The binder, a nanobody, covered a largely hydrophobic surface on a lipocalin-like domain-containing protein from Brumimicrobium, formed by two helical stretches and nearby loops. All structures and binding outcomes here were computed, and none was measured.

Target sequence: MNKIDKDQFLGQWRLNRSGITDKIQFEIKKKDNGELYGEIIQLNDNKYVQLFMEEGDQFVKNIKRSSNYEFTISERRIAAPLFSAYGQNTTDQFKATFDGEHKILLGKNGADGVYHKINLK

Starting nanobody: DVQLVESGGGLVQPGGSLRLSCAASGDLSGVAAMGWYRQAPGKQRELVATIYIDGSLKYADSVKGRFTISRDNAKNTVYLQMNSLRPEDTAVYYCNAVPINFGGTFRDYWGQGTLVTVSS

Predicted structure:
Amino acid sequence: MNKIDKDQFLGQWRLNRSGITDKIQFEIKKKDNGELYGEIIQLNDNKYVQLFMEEGDQFVKNIKRSSNYEFTISERRIAAPLFSAYGQNTTDQFKATFDGEHKILLGKNGADGVYHKINLK
Amino acid sequence: DVQLVESGGGLVQPGGSLRLSCAASGDLSGVAAMGWYRQAPGKQRELVATIYIDGSLKYADSVKGRFTISRDNAKNTVYLQMNSLRPEDTAVYYCNAVPINFGGTFRDYWGQGTLVTVSS
């Protein structure tokens, strides 16, 4: 089978990205209707992350398959309340591909960041 | 630039109330959040309360139910109503403004601070 199982998204992840959101941790779960979503479980120490985000906030959503190996995801912007107040999108969209079972590469070869699976036991 | 001027600090007995004011002037375009921080002697400055541009509020756990942040947009003034004051609320209270452009650059502005002393 050459098709990646969408359930590989499930579990706890740490964001690796240059910038102020580096090391944010979140958990991807499944709703009763099968839809996947992710909620923040731990913030980093950045002041602006602490100011604009909280544990339990939805961090990722709209996880959609685009091919056997590729998905798209929507990731929440850090200052979502500001973007919302000005009528702008509150998320960024990324191409997502797996590198094994424990890495999700965002964009071409992870150019937009990498999710690393954590707490594997 | 943004200028912030706090007022309303003073000496009050435990269980008392104070209302702090922060008058903002200057270029307030794109202000994402305004709020109050406090710093007790020998301690780090900590968040007390924030009001965001969309009207949502955030409070430190230590002040929930006792303090209320509000904003008067016509006067460009943010208030902190402090009720049921305790000695551990003794600190210099600082007004903060976080304007942001859509390029994602964050910058803080601070007032000079107003002293609140809660003592018998």
């Amino acid at each position: 089978m050459n098709k990646i199982d969408k359930d590989q998204f499930l579990g706890q992840w740490r964001l690796n990205r240059s910038g102020i959101t580096d090391k944010i941790q979140f958990e991807i779960k499944k709703k009763d209707n099968g839809e996947l979503y992710g909620e923040i479980i731990q913030l980093n120490d950045n002041k602006y992350v602490q100011l604009f985000m909280e544990e339990g906030d939805q961090f990722v959503k709209n996880i959609k398959r685009s091919s056997n190996y590729e998905f798209t995801i929507s990731e929440r912007r850090i200052a979502a309340p500001l973007f919302s107040a000005y009528g702008q999108n509150t998320t960024d969209q990324f191409k997502a591909t797996f590198d094994g079972e424990h890495k999700i590469l965002l964009g071409k070869n992870g150019a937009d960041g990498v999710y690393h699976k954590i707490n594997l036991k | 630039d943004v200028q912030l001027v706090e007022s309303g600090g003073g000496l009050v007995q435990p269980g008392g109330s104070l209302r702090l004011s922060c008058a903002a002037s200057g270029d307030l375009s794109g202000v994402a959040a305004m709020g109050w921080y406090r710093q007790a002697p020998g301690k780090q400055r900590e968040l007390v309360a924030t009001i965001y541009i969309d009207g949502s509020l955030k409070y430190a756990d230590s002040v929930k139910g006792r303090f209320t942040i509000s904003r008067d947009n016509a006067k460009n003034t943010v208030y902190l109503q402090m009720n049921s004051l305790r000695p551990e609320d003794t600190a210099v209270y600082y007004c903060n403004a976080v304007p942001i452009n859509f390029g994602g650059t964050f910058r803080d502005y601070w007032g000079q601070g107003t002293l609140v002393t809660v003592s018998s």

Numbering runs sequentially along each chain, without an antibody scheme. Every mutation was in the binder, and each variant was built on and compared with the running best, initially the starting design.

## Variant 1: four positions in CDR3

The mutations were Ile100 to Thr, Phe102 to Tyr, Phe106 to Leu and Arg107 to Tyr. On the target, Ile100 had touched Leu82; Phe102 had met Phe83, Tyr86 and Gln88; Phe106 had met Ile20, Tyr48 and Phe52; and Arg107 had grazed Tyr48. With these changes, predicted engagement was greatly impaired. No reliable binding pose emerged, and no single mutation could be blamed.

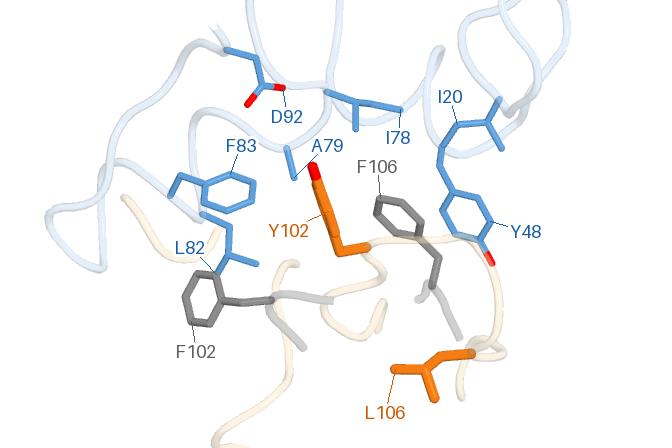
Phe102 to Tyr and Phe106 to Leu, overlaid on the earlier pose near target Ile20, Tyr48 and Phe83, with old side chains gray, new ones orange and target residues blue. Throughout, dashed lines are the polar contacts of just the one model drawn; the discussion ignores those that don't recur across predictions.

## Variant 2: position 108

Asp108 in CDR3 was changed to Tyr. It had formed a salt bridge with target Lys47 and both hydrogen-bonded to and rested against target Tyr48. Per the model, this probably lowered affinity. The pose was uncertain, but a neutral ring could not have replaced the charge pairing.

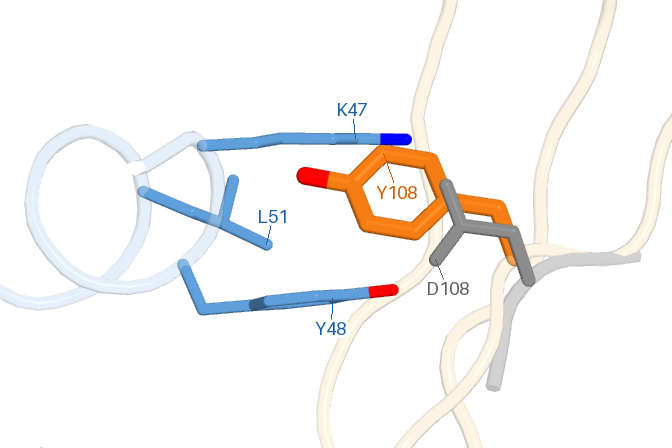
Asp108 to Tyr, overlaid on the earlier pose beside target Lys47 and Tyr48.

## Variant 3: position 98

Val98 in CDR3, which lay against target Tyr48 and Leu51, became Met. The result was a far weaker predicted hit than the running best. It had no dependable pose; a long, flexible chain perhaps fitted poorly where compact valine had sat.

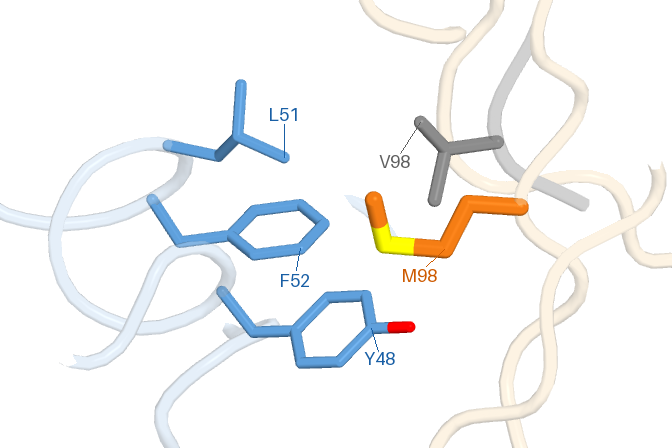
Val98 to Met near target Tyr48, Leu51 and Phe52.

## Variant 4: position 96

Asn96 at the base of CDR3, only marginally in contact with target Lys47, became Val. Predicted engagement fell sharply. The model could not place the binder with confidence, and so faint an original contact did not explain the loss.

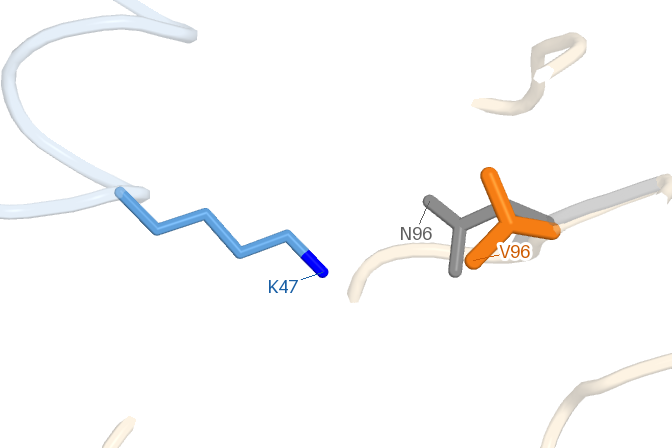
Asn96 to Val, overlaid on the earlier pose near target Lys47.

## Variant 5: position 98

Val98, the neighbor of target Tyr48 and Leu51, was changed to Leu. The model indicated lower affinity. The pose was again unresolved. Leucine, like methionine, lacks valine's branch at the beta carbon, so shape may have mattered as much as hydrophobicity.

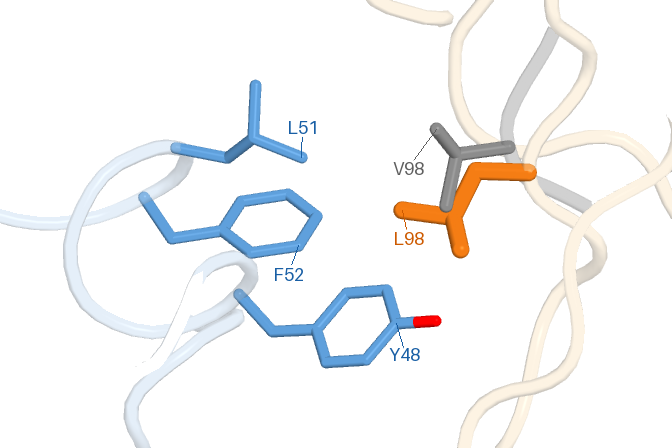
Val98 to Leu beside target Tyr48, Leu51 and Phe52.

## Variant 6: position 33

Ala33 in CDR1, which brushed target Leu51 and Phe52, became Phe. This made a much weaker predicted hit. No trustworthy pose was found, possibly because a ring was too bulky for the space around the methyl group.

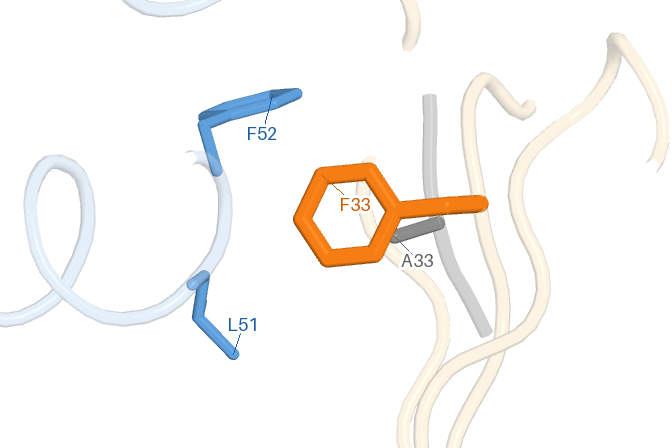
Ala33 to Phe near target Leu51 and Phe52.

## Variant 7: CDR2 and CDR3

The mutations were Tyr52 to Asn, Phe102 to Tyr, Phe106 to Asn and Asp108 to Glu. Binder Tyr52 had touched target Leu51 and Phe52 and hydrogen-bonded to the Leu51 backbone. The phenylalanines had covered target Phe83 and Tyr48, among others, while Asp108 had paired with target Lys47. Engagement was predicted to suffer badly. The pose was undetermined; losing aromatic surface was a plausible cause, though untested in isolation.

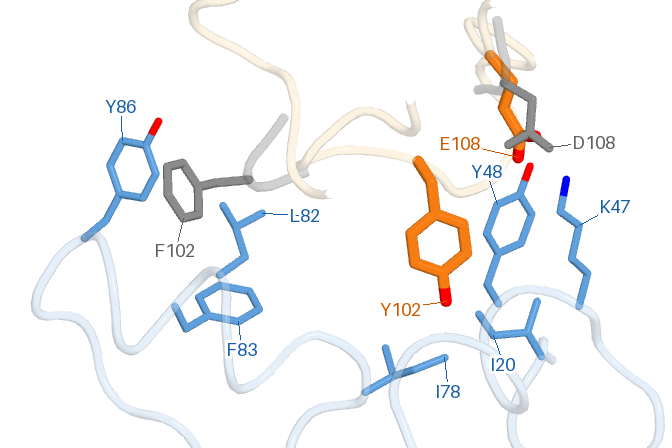
Phe102 to Tyr and Asp108 to Glu, overlaid on the earlier pose near target Lys47, Tyr48, Phe83 and Tyr86.

## Variant 8: position 100

Ile100 in CDR3, resting on target Leu82, was shortened to Val. Per the model, this probably raised affinity greatly, and the variant became the running best. Val100 touched target Ala79 as well as Leu82. Removing a carbon may have let the loop settle closer while keeping the contact nonpolar.

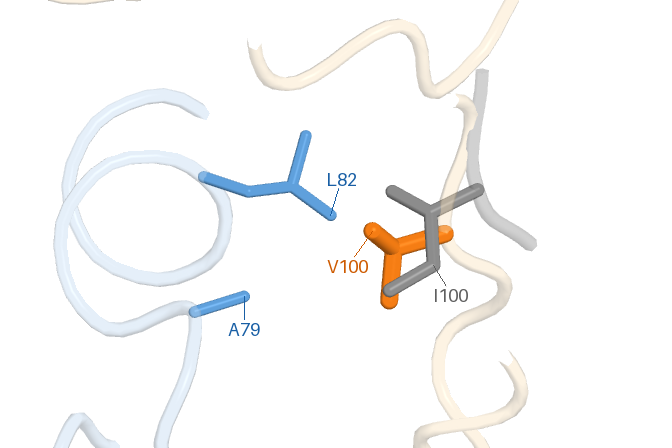
Ile100 to Val beside target Ala79 and Leu82.

## Variant 9: positions 52, 98, 99 and 101

Tyr52 became Phe, Val98 became Ile, Pro99 became Lys and Asn101 became Thr. Binder Tyr52 had held target Leu51 and Phe52, with a hydrogen bond to the Leu51 backbone, and Val98 had by now touched target Tyr48, Leu51 and Phe52. Pro99 had no stable partner, and Asn101 had skimmed target Phe83. The combination was a stronger predicted hit, and all four mutations were carried forward.

Binder Phe52 kept the nonpolar contacts without the hydrogen bond, and Ile98 met target Tyr48 and Phe52. Lys99 and Thr101 stayed peripheral. Binder Lys58 gained a hydrogen bond to the target Leu51 backbone and Asp54 reached target Pro81, while Ala33 lost target Phe52 and Ile53 lost target Tyr86. Isoleucine's beta branch may have suited position 98, but the credit could not be divided.

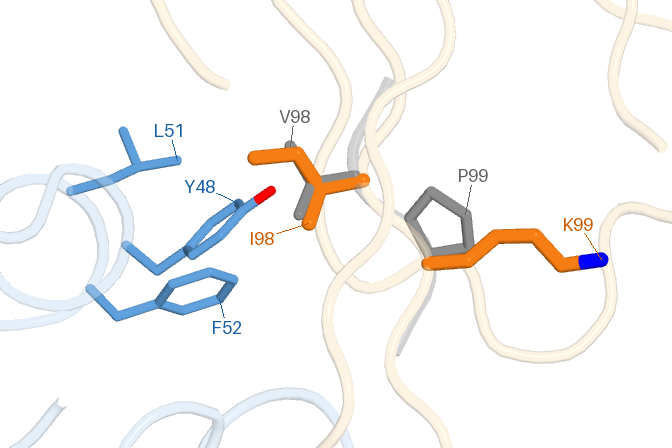
Val98 to Ile and Pro99 to Lys, with target Tyr48, Leu51 and Phe52.

## Variant 10: position 57

Leu57 in CDR2, which had no lasting target contact, became Thr. Predicted engagement was preserved, and the running best stood. Thr57 likewise stayed clear of the target, which probably explained the tolerance, although binder Ala33 regained target Phe52.

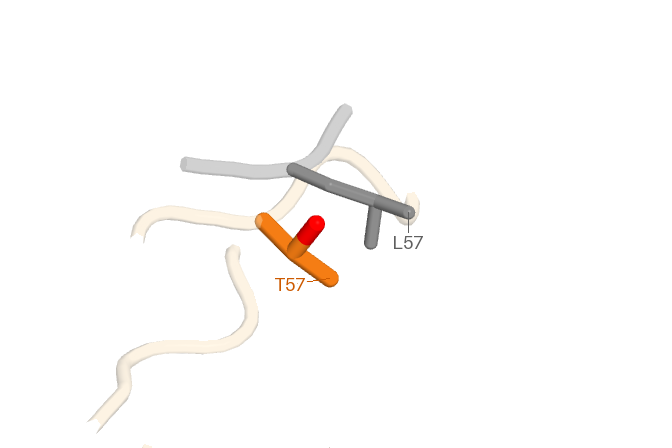
Leu57 to Thr, with no target residue close enough to be drawn.

## Variant 11: all three CDRs

The mutations were Ala32 to Ser, Ala33 to Pro, Ile53 to Val and Asp108 to Glu. On the target, Ala32 had touched Phe52 and Leu82, Ala33 had grazed Phe52, Ile53 had covered Pro81, Leu82 and Ala85, and Asp108 had bound Lys47 and Tyr48. The model indicated a large drop in affinity.

Ser32 and Val53 each retained only target Leu82, and binder Asp54 and Ile98 lost target Pro81 and Phe52, respectively. Glu108 kept the aspartate's interactions, while Pro33 gained target Phe52 and Val100 gained target Phe83. Thinner coverage by CDR1 and CDR2 may have outweighed those gains.

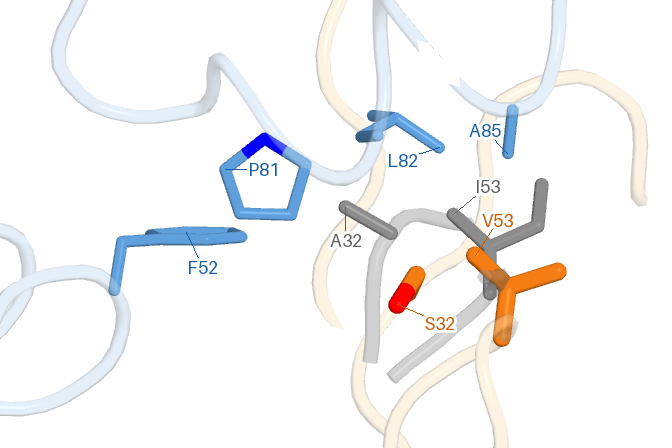
Ile53 to Val and Ala32 to Ser near target Phe52, Pro81, Leu82 and Ala85.

## Variant 12: position 107

Arg107 in CDR3, at the fringe of target Tyr48, became Lys. This gave a comparable predicted hit and was not retained. Lysine kept both the positive charge and the glancing contact, so little seemed to have changed.

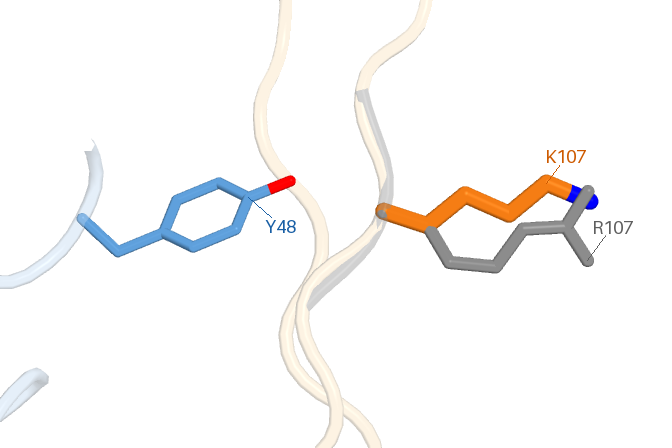
Arg107 to Lys near target Tyr48.

## Variant 13: positions 53, 58, 98 and 106

Ile53 became Trp, Lys58 became Tyr, Ile98 became Phe and Phe106 became Asn. On the target, Ile53 had covered Pro81, Leu82 and Ala85, Lys58 had hydrogen-bonded to the backbone of Gln50 and Leu51, and Ile98 had met Tyr48 and Phe52. Phe106 had spanned Ile20, Tyr48, Phe52, Ile78 and Ala79. Predicted engagement was severely impaired. No credible pose remained; crowding, lost hydrogen bonds and the missing ring at 106 could each have contributed.

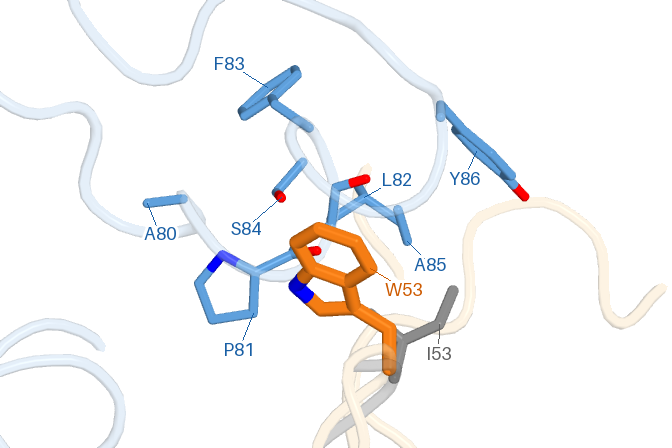
Ile53 to Trp, overlaid on the earlier pose near target Pro81, Leu82, Ala85 and Tyr86.

## Variant 14: CDR1 and CDR3

The mutations were Ser29 to Asp, Ile98 to Ser, Val100 to Ala and Asp108 to Ser. On the target, Ser29 had brushed Tyr86, Ile98 had touched Tyr48 and Phe52, Val100 had touched Ala79 and Leu82, and Asp108 had bound Lys47 and Tyr48. Per the model, affinity probably fell steeply. The binder's placement was unclear, perhaps because nonpolar bulk and the salt bridge were removed together.

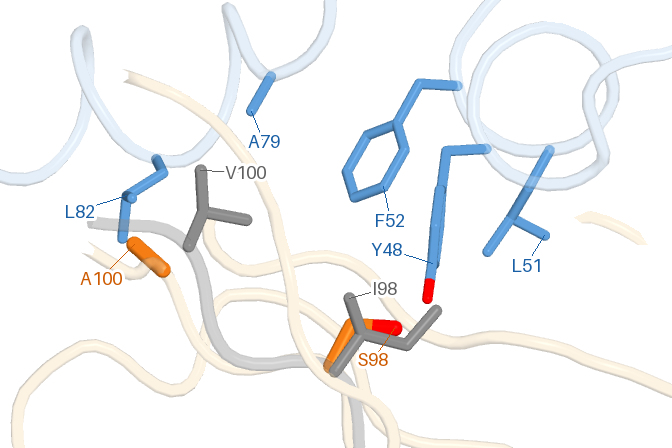
Ile98 to Ser and Val100 to Ala, overlaid on the earlier pose near target Tyr48, Phe52, Ala79 and Leu82.

## Variant 15: position 106

Phe106 in CDR3, lodged among target Ile20, Tyr48, Phe52, Ile78 and Ala79, became Ile. The variant was a weaker predicted hit. Of those partners, Ile106 kept only Tyr48, suggesting that a broad ring was needed to span the site.

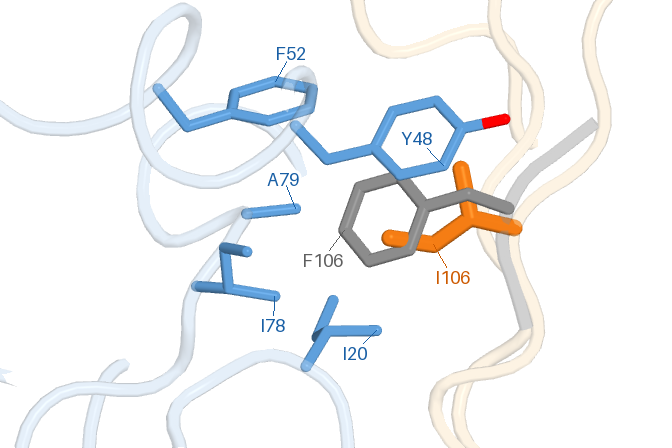
Phe106 to Ile among target Ile20, Tyr48, Phe52, Ile78 and Ala79.

## Variant 16: position 108

Asp108, still bound to target Lys47 and Tyr48, was changed to Tyr in the newer background. Engagement was predicted to be greatly impaired. Again no firm pose emerged, consistent with a need for negative charge opposite the lysine.

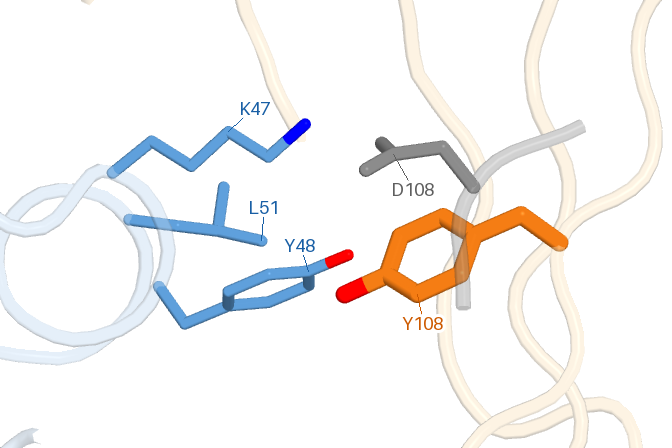
Asp108 to Tyr beside target Lys47, Tyr48 and Leu51.

## Variant 17: position 30

Gly30 in CDR1, whose backbone hydrogen-bonded to target Tyr86, became Leu. Per the model, this probably boosted affinity, and it became the running best. Leu30 kept the bond and laid its side chain against Tyr86, likely burying more nonpolar surface. Binder Phe102 also gained contact with target Gln88 and a backbone hydrogen bond to target Arg77.

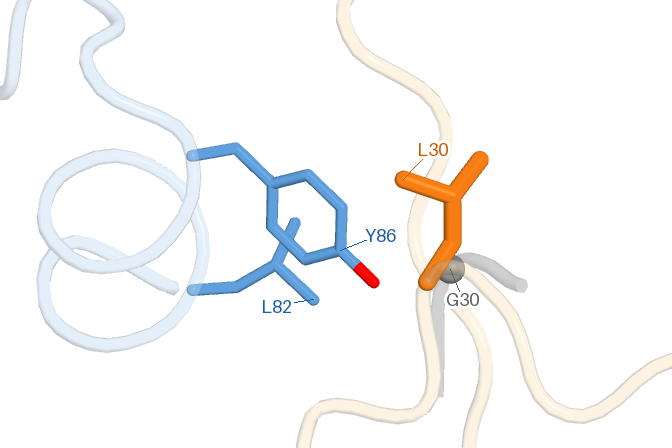
Gly30 to Leu near target Leu82 and Tyr86.

## Variant 18: positions 52 and 102 to 104

Binder Phe52 became Ile, Phe102 became Trp, Gly103 became Leu and Gly104 became Ala. Binder Phe52 had touched target Leu51 and Phe52, and Phe102 had engaged target Arg77, Phe83, Tyr86 and Gln88. Both glycines had skirted target Arg77, and Gly104 also target Phe83. The predicted hit was comparable, so the running best stood.

Ile52 traded target Leu51 for Pro81, Trp102 kept the packing but lost the bond to target Arg77, and Leu103 made no stable contact. Ala104 and Val100 met target Phe83, and Lys58 hydrogen-bonded to the target Met53 backbone. Gains and losses apparently balanced.

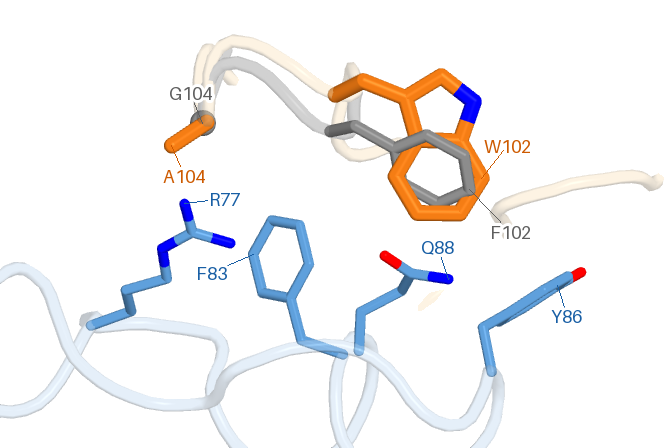
Phe102 to Trp and Gly104 to Ala near target Arg77, Phe83, Tyr86 and Gln88.

## What the predictions favored

The best design was variant 17, which carried Leu30, Phe52, Ile98, Lys99, Val100 and Thr101. It had a confidently modelled interface and far better predicted binding than the start.

Final nanobody: DVQLVESGGGLVQPGGSLRLSCAASGDLSLVAAMGWYRQAPGKQRELVATIFIDGSLKYADSVKGRFTISRDNAKNTVYLQMNSLRPEDTAVYYCNAIKVTFGGTFRDYWGQGTLVTVSS

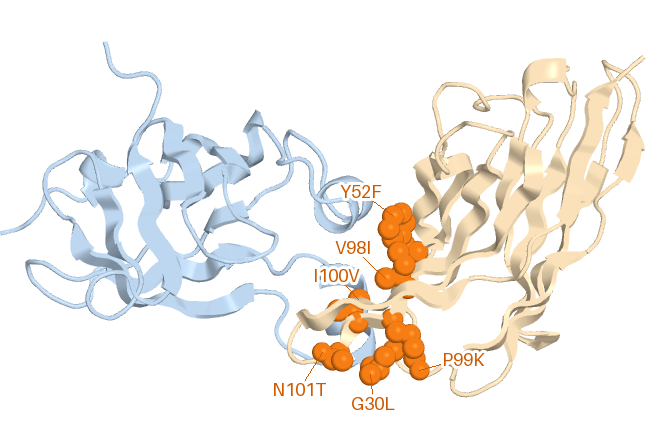
The final complex, with the target pale blue, the binder pale orange and side chains that differ from the start as orange spheres.

The predictions favored closely fitted nonpolar side chains. These included a ring at binder position 106 among target Ile20, Tyr48 and Phe52, beta-branched Val or Ile at 98, Val at 100 by target Ala79, and Leu at 30 against target Tyr86. The leading designs also kept an aromatic at 102 by target Phe83, Ile53 over target Pro81 and Leu82, a hydrophobic residue at 52 and alanines at 32 and 33, though these were mostly varied in groups. The favored polar anchors were an acid at 108 for target Lys47 and Tyr48, and Lys58 for the backbone of target Gln50 and Leu51.

Positions 57 and 107 tolerated the changes tried. The predictions argued against Phe at 33, Val in place of Asn96, Met or Leu at 98, and giving up either the ring at 106 or the charge at 108.